Engineer: The target is a DUF951 domain-containing protein from Eubacteriales.

Target sequence: MQLNVGDIITMKKKHPCGSSDWEVLRVGQDLRIKCLGCAHQLMIARRNIEKSIKKVSKDIPGKS

Starting minibinder: SNLSESERKEITEYYIRIFMKEMIDFMKKNGLSTKLKKAKYSAKEKSIILDPIYLLWFKYFDKIDSDRFNKVIREEFPNVIQ

In silico complex, binder last:
């Protein structure tokens, strides 16, 4: 699965804060992601998150 | 049949106990109060605590009843979640 900075990950299940959406802030050996509900950031291995992803939203309408 | 429901509840409680043990160990190692329902945590402390909560959630949520898991997390960490 290809993940890039700025992508929005929608998870299959809601986590305890009630949100399912995470923004990808950094891509490397691990991902840094930010919960859009509570703003918490964490580092997580791609393999630990890929099976939990419902969809990835990649389009951000034009702004530079 | 109720076999699957009973077995799923046992598996869920098993992983919740592991989750809680891992969280308490983390709290102790980081000098954080383990009086989870009474302690008041600063914004910085809440951020520190949320990290392992969510990492462990990602680790276990697909093995257990996620509604039950989320309920336990909210009940045991009321001064961190929300």
């Amino acid at each position: 699965m290809q993940l890039n900075v700025g992508d929005i990950i929608t998870m299959k299940k809601k986590h305890p804060c009630g949100s399912s959406d995470w923004e990808v802030l950094r891509v490397g050996q691990d991902l840094r992601i930010k919960c859009l509900g509570c703003a918490h950031q964490l580092m997580i291995a791609r393999r630990n998150i890929e099976k939990s992803i419902k969809k990835v939203s990649k389009d951000i309408p034009g702004k530079s | 049949s109720n076999l699957s429901e009973s077995e799923r509840k046992e598996i869920t409680e098993y992983y919740i106990r592991i989750f809680m043990k891992e969280m308490i160990d983390f709290m102790k190692k980081n000098g954080l109060s383990t009086k989870l329902k009474k302690a008041k945590y600063s914004a910085k402390e809440k951020s520190i605590i949320l990290d392992p909560i969510y990492l462990l959630w990602f680790k276990y949520f697909d093995k257990i009843d996620s509604d039950r898991f989320n309920k336990v997390i909210r009940e045991e960490f009321p001064n961190v979640i929300q």

Every structure and binding outcome here is a computed prediction, with nothing measured.

The first candidate gives the binder tyrosine in place of Phe58 and alanine in place of Ser66. Phe58, in helix 2, rests against the target's Met11, Trp22, Leu42, Ile44 and Ile49, and Ser66, in helix 3, against its Lys13. What happens?

Analyst: The pair is predicted to improve binding and becomes the current lead. Tyr58 keeps most of that packing and hydrogen-bonds to target Trp22, while Ala66 still meets target Lys13. The hydroxyl may anchor the ring, though either substitution could be responsible.

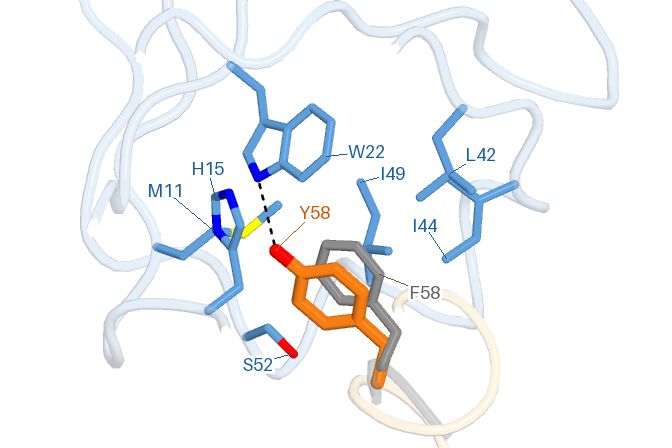
Tyrosine (orange) in place of Phe58 (gray), with target residues in blue, including Met11, Trp22 and Ile44. The close-ups each come from a single predicted structure, whose polar contacts are dashed; the description keeps to bonds found in a majority of the models.

Engineer: What about serine in place of Lys38, a loop residue off the interface, with phenylalanine in place of Tyr58, the partner of target Trp22?

Analyst: That is predicted to impair binding. Ser38 stays off the target, and Phe58 fills the hydrophobic patch without the hydrogen bond. This suggests the hydroxyl helps, although the loop also changes.

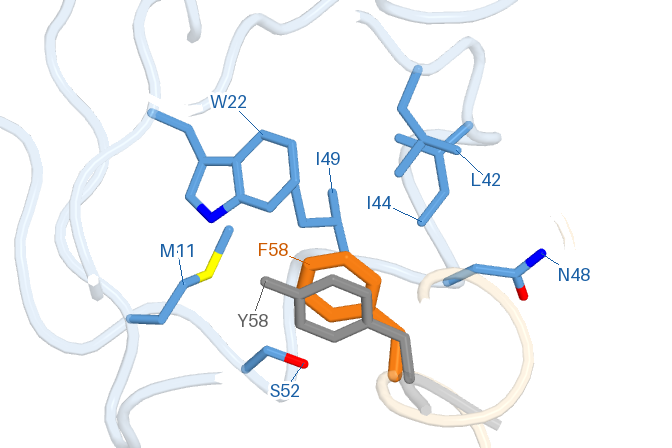
Phenylalanine in place of Tyr58, with target Met11, Trp22 and Ile49.

Engineer: Binder Tyr54, in helix 2, touches the target's His15, Pro16, Trp22, Cys38, His40 and Leu42. How does aspartate in its place fare?

Analyst: It is predicted to impair binding severely, and the binder cannot be placed reliably. A short, charged side chain probably cannot cover the broad surface that the ring does.

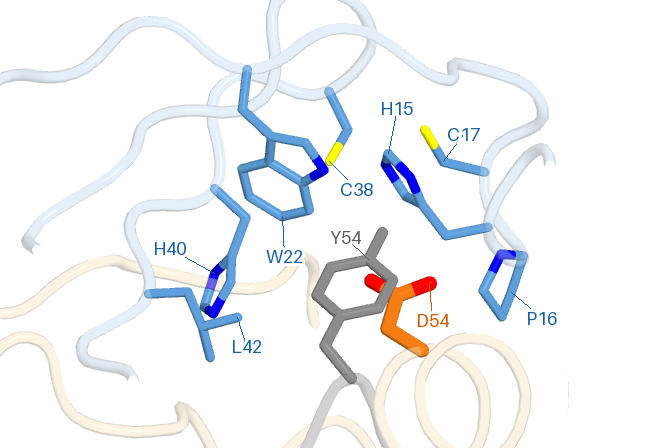
Aspartate in place of Tyr54, overlaid on the earlier pose, with target His15, Pro16 and His40.

Engineer: And methionine in place of Ile53, which only grazes target Pro16 from helix 2?

Analyst: Binding is predicted to be impaired. Met53 makes no lasting contact, and binder Arg74 loses its packing against target Pro16. The more flexible side chain may support this edge less well.

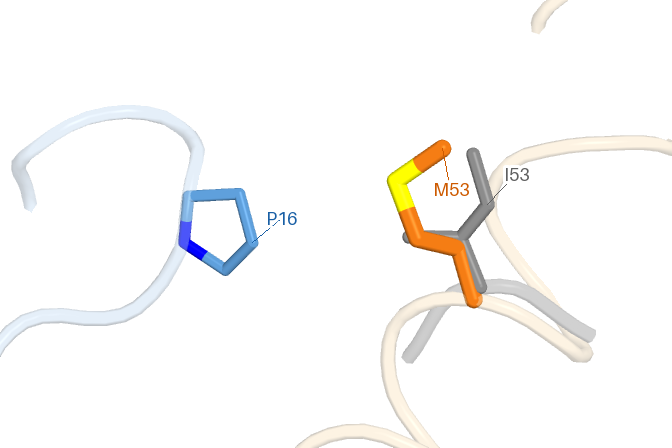
Methionine in place of Ile53, with target Pro16.

Engineer: Next come lysine in place of Arg8, serine in place of Asp51, phenylalanine in place of Tyr58 and alanine in place of Phe61. Arg8, in helix 1, is off the interface. In helix 2, Asp51 and Tyr58 hydrogen-bond to target His40 and Trp22 respectively, and Phe61 leans on target Lys13 and Ser52.

Analyst: Together they are predicted to impair binding. Ser51 still bonds to target His40, Ala61 trades the ring's packing for a backbone hydrogen bond to target Lys13, and Phe58 has no bond to target Trp22. The losses may outweigh the gain, but no single substitution can be blamed.

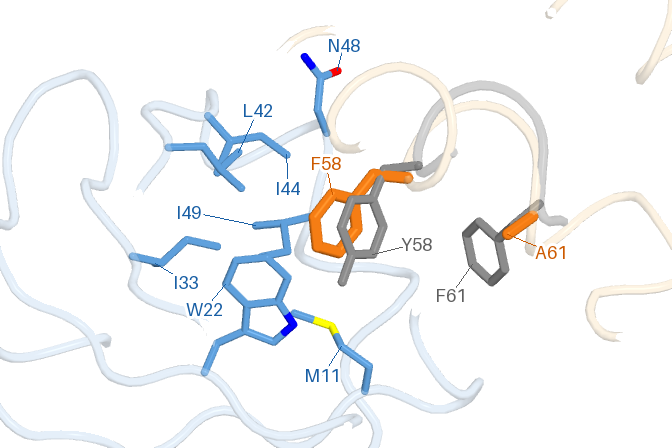
Phenylalanine in place of Tyr58 and alanine in place of Phe61, with target Met11, Trp22 and Ile44.

Engineer: Suppose the only substitution is isoleucine in place of Phe61, the ring against target Lys13 and Ser52?

Analyst: This candidate is predicted to improve binding and takes over as the current lead. Ile61 both packs against target Lys13 and makes a backbone hydrogen bond to it, and binder Trp57 regains contact with that lysine. A smaller hydrophobic side chain may let the backbone approach while preserving packing.

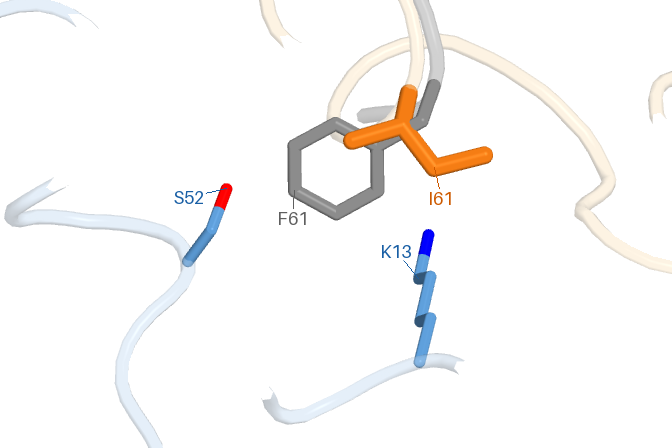
Isoleucine in place of Phe61, with target Lys13 and Ser52.

Engineer: In helix 3, binder Ile73 sits against target Pro16. What does tyrosine in its place do?

Analyst: The prediction is sharply impaired binding, with no dependable bound arrangement. The space beside the proline may be too tight for a ring.

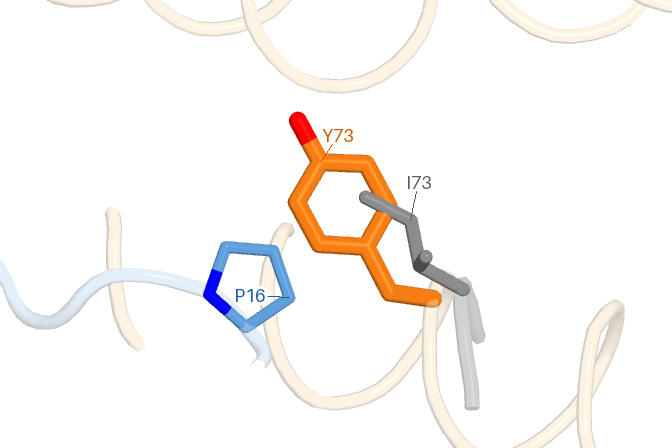
Tyrosine in place of Ile73, with target Pro16.

Engineer: How about threonine in place of Asp62, which brushes target Lys13, Lys51 and Ser52 from helix 2?

Analyst: On its own, it is predicted to impair binding greatly, leaving the complex uncertain. Asp62 forms a salt bridge with target Lys51 in the starting design, so lost charge attraction may matter in this background, though the contact is now marginal.

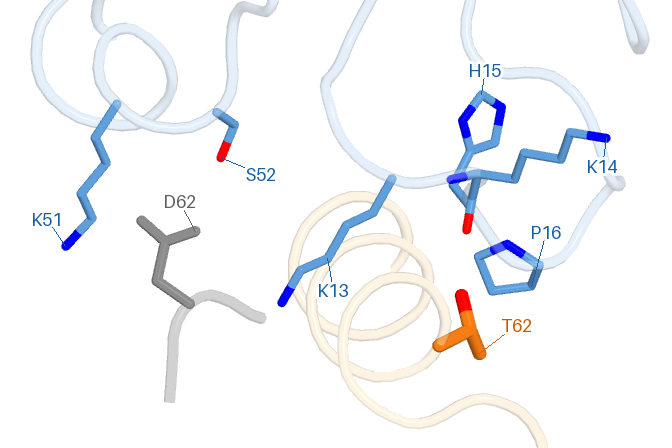
Threonine in place of Asp62, overlaid on the earlier pose, with target Lys13, Lys51 and Ser52.

Engineer: Take asparagine in place of Ser47 with threonine in place of Asp51, both in helix 2. Ser47 skims target His40, and Asp51 hydrogen-bonds to it.

Analyst: The two are predicted to impair binding strongly. Yet Asn47 still skims that histidine, and Thr51 bonds to it through both backbone and side chain. The contacts do not explain the drop.

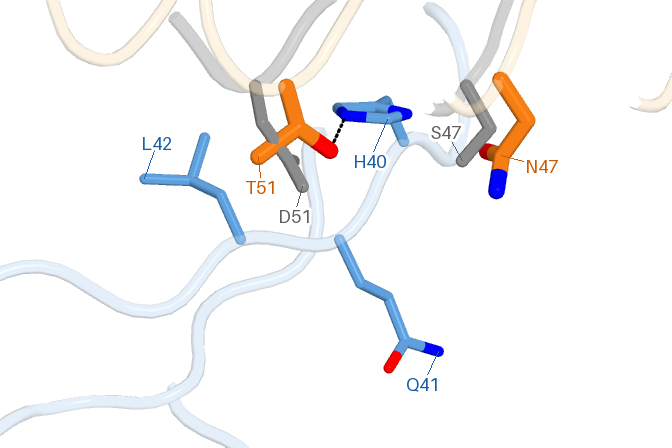
Threonine in place of Asp51 and asparagine in place of Ser47, with target His40, Gln41 and Leu42.

Engineer: What follows from tyrosine in place of Ala66, the helix 3 residue against target Lys13?

Analyst: Heavily impaired binding is predicted. Tyr66 still touches the lysine, but binder Ile61 loses its backbone bond there, and binder Asn70 loses contact with target His15. The added bulk probably pushes the target's loop away.

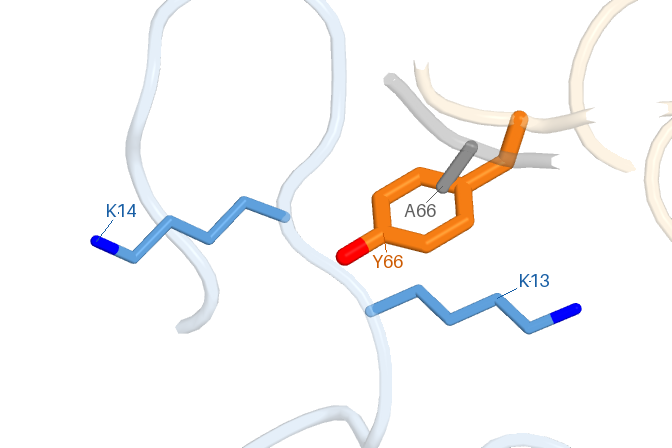
Tyrosine in place of Ala66, with target Lys13 and Lys14.

Engineer: And just threonine in place of Asp51, the hydrogen-bond partner of target His40?

Analyst: It is predicted to impair binding severely, and no trustworthy complex emerges. Threonine removes a charge and branches close to the backbone, which may suit the helix poorly with its present neighbours.

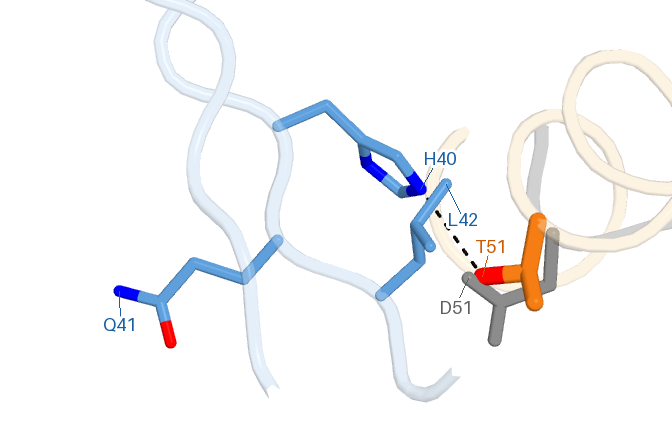
Threonine in place of Asp51, with target His40, Gln41 and Leu42.

Engineer: Binder Asn70, in helix 3, hydrogen-bonds to the backbone of target Lys14 and touches target His15 and Pro16. What if tyrosine takes its place?

Analyst: Binding is predicted to be greatly impaired, with the binder's position unresolved. A large ring probably cannot reproduce the compact amide's fit against the loop.

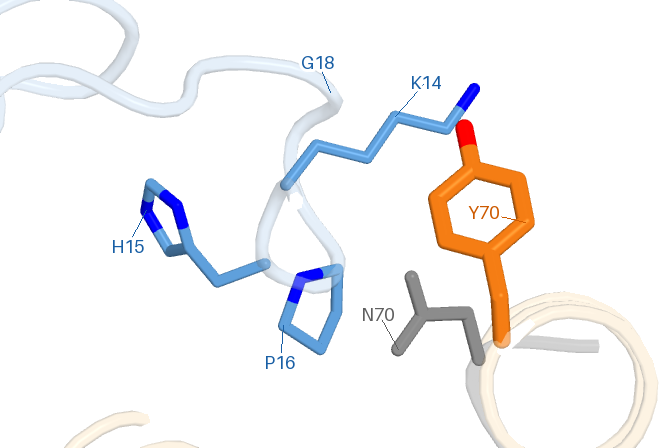
Tyrosine in place of Asn70, with target Lys14, His15 and Pro16.

Engineer: What does asparagine in place of Ser47 do alone, at that glancing contact with target His40?

Analyst: Predicted binding is essentially unchanged, so the current lead stays. Asn47 touches the histidine just as lightly. This points to Thr51 as the cause of the drop when the two are paired.

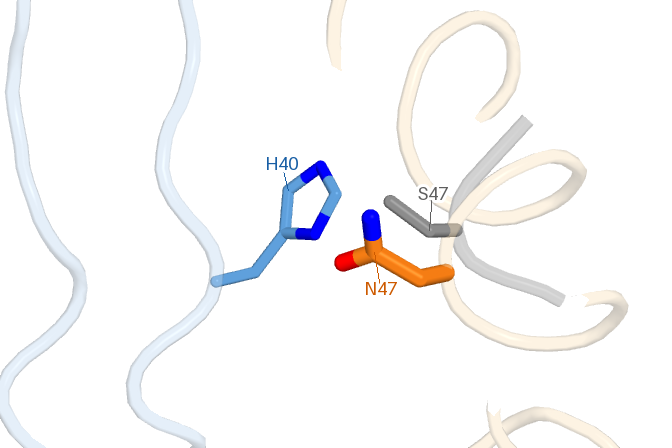
Asparagine in place of Ser47, with target His40.

Engineer: Consider arginine in place of Ile64, a loop residue that only just reaches target Lys13.

Analyst: That is predicted to impair binding badly, with no credible placement of the binder. So faint a contact explains little. Perhaps isoleucine supports the binder's loop, or a positive charge is unwelcome near the target's lysines.

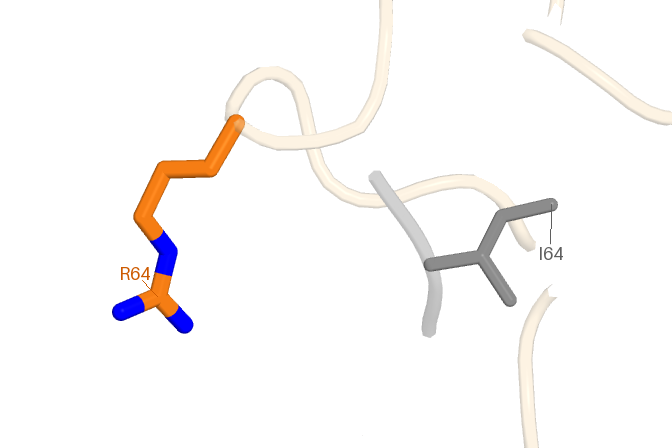
Arginine in place of Ile64, overlaid on the earlier pose.

Engineer: What about threonine in place of both Asp51, bonded to target His40, and Asp62, lightly touching target Lys13, Lys51 and Ser52?

Analyst: The combination is predicted to impair binding steeply, and the bound geometry is uncertain. Neither substitution appears to compensate for the other here.

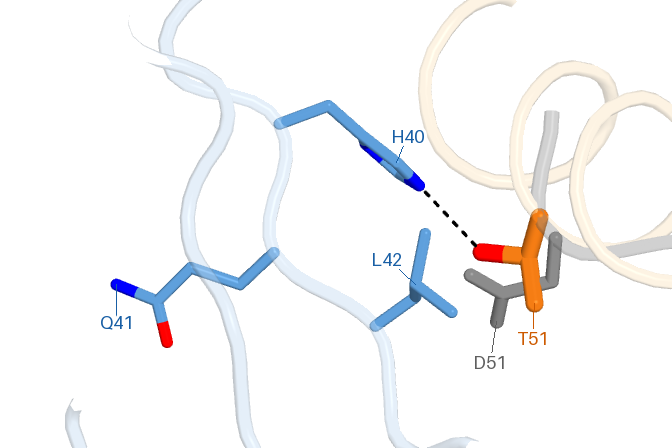
Threonine in place of Asp51, with target His40, Gln41 and Leu42.

Engineer: And alanine in place of Asn70, which holds the target's loop from Lys14 to Pro16?

Analyst: Alanine is predicted to impair binding. It keeps contact with target Pro16 but loses the bond to target Lys14, while binder Tyr54 and Trp57 slip off target Pro16 and Lys13 respectively. With tyrosine also unfavourable, the amide's size and hydrogen bond both seem useful.

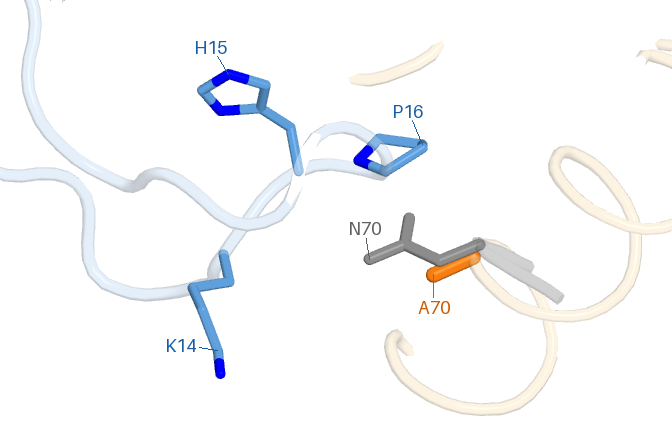
Alanine in place of Asn70, with target Lys14, His15 and Pro16.

Engineer: How does asparagine in place of Ser47, beside target His40, combine with threonine in place of Asp62, beside target Lys13, Lys51 and Ser52?

Analyst: They are predicted to impair binding greatly, giving no reliable complex. The single substitutions suggest that Thr62 is responsible.

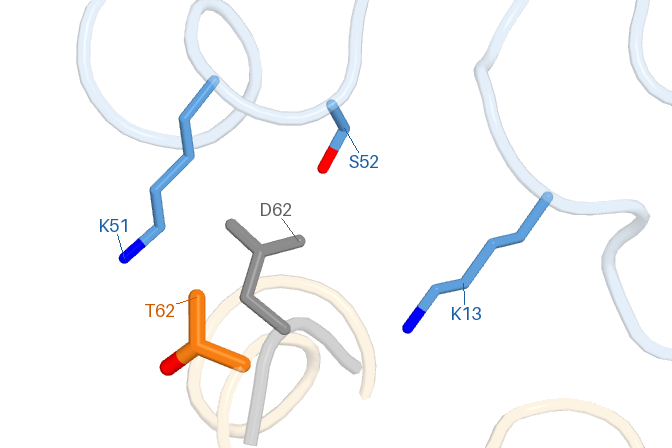
Threonine in place of Asp62, overlaid on the earlier pose, with target Lys13, Lys51 and Ser52.

Engineer: Now take phenylalanine in place of Met20, lysine in place of Pro52, and threonine in place of both Asp51 and Asp62. Met20, in helix 1, and Pro52, in helix 2, have no stable target contact. Asp51 bonds to target His40, and Asp62 brushes target Lys13, Lys51 and Ser52.

Analyst: This set is predicted to improve binding greatly and becomes the current lead. Thr51 bonds to target His40 through backbone and side chain, Thr62 stays peripheral, and Phe20 and Lys52 remain off the target. Some packing is lost, including binder Leu55 against target Leu42, so contacts alone do not explain the gain.

The threonine pair is harmful without Phe20 and Lys52, so one or both of those must change its context. Replacing proline restores a backbone NH and may relax helix 2, while phenylalanine may firm up the binder's fold.

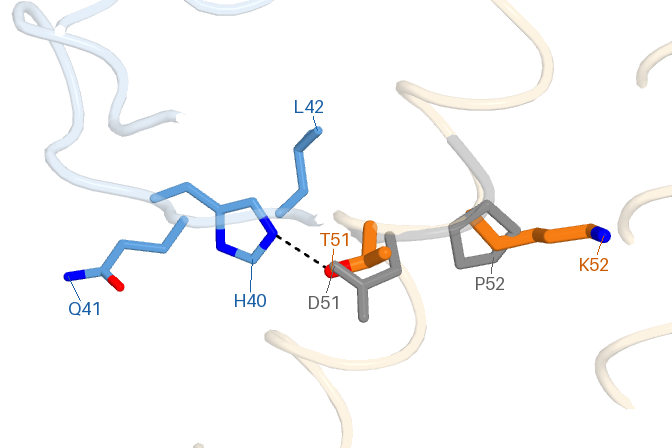
Threonine in place of Asp51 and lysine in place of Pro52, with target His40, Gln41 and Leu42.

Engineer: Which design is best overall?

Analyst: That one, which is predicted to bind far better than the start. It carries Phe20, Thr51, Lys52, Tyr58, Ile61, Thr62 and Ala66.

Final sequence: SNLSESERKEITEYYIRIFFKEMIDFMKKNGLSTKLKKAKYSAKEKSIILTKIYLLWYKYITKIDADRFNKVIREEFPNVIQ

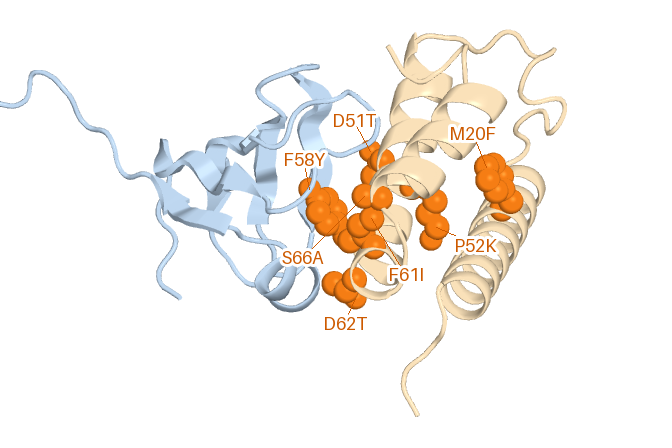
The final complex, with the target pale blue, the binder pale orange and side chains that differ from the start as orange spheres.

Engineer: What does this target want from a binder?

Analyst: The predictions favor an aromatic face on binder helix 2. Tyr54 spans the target's His15, Pro16, Trp22, His40 and Leu42, and Trp57 lies along its loop from Lys13 to Pro16. Binder Tyr58 covers the hydrophobic patch around target Met11 and Ile44, with a hydroxyl for target Trp22.

Against that loop, they favor compact binder side chains: isoleucine at 61, alanine at 66, a hydrogen-bonding asparagine at 70 and isoleucine at 73. Target His40 takes packing from binder Leu50 and hydrogen bonding from position 51.

In the binder, they disfavor aspartate at 54, methionine at 53, arginine at 64, alanine at 70, and tyrosine at 66, 70 or 73. Threonines at 51 and 62 are favored only in the candidate that also has Phe20 and Lys52, so those substitutions are best kept together.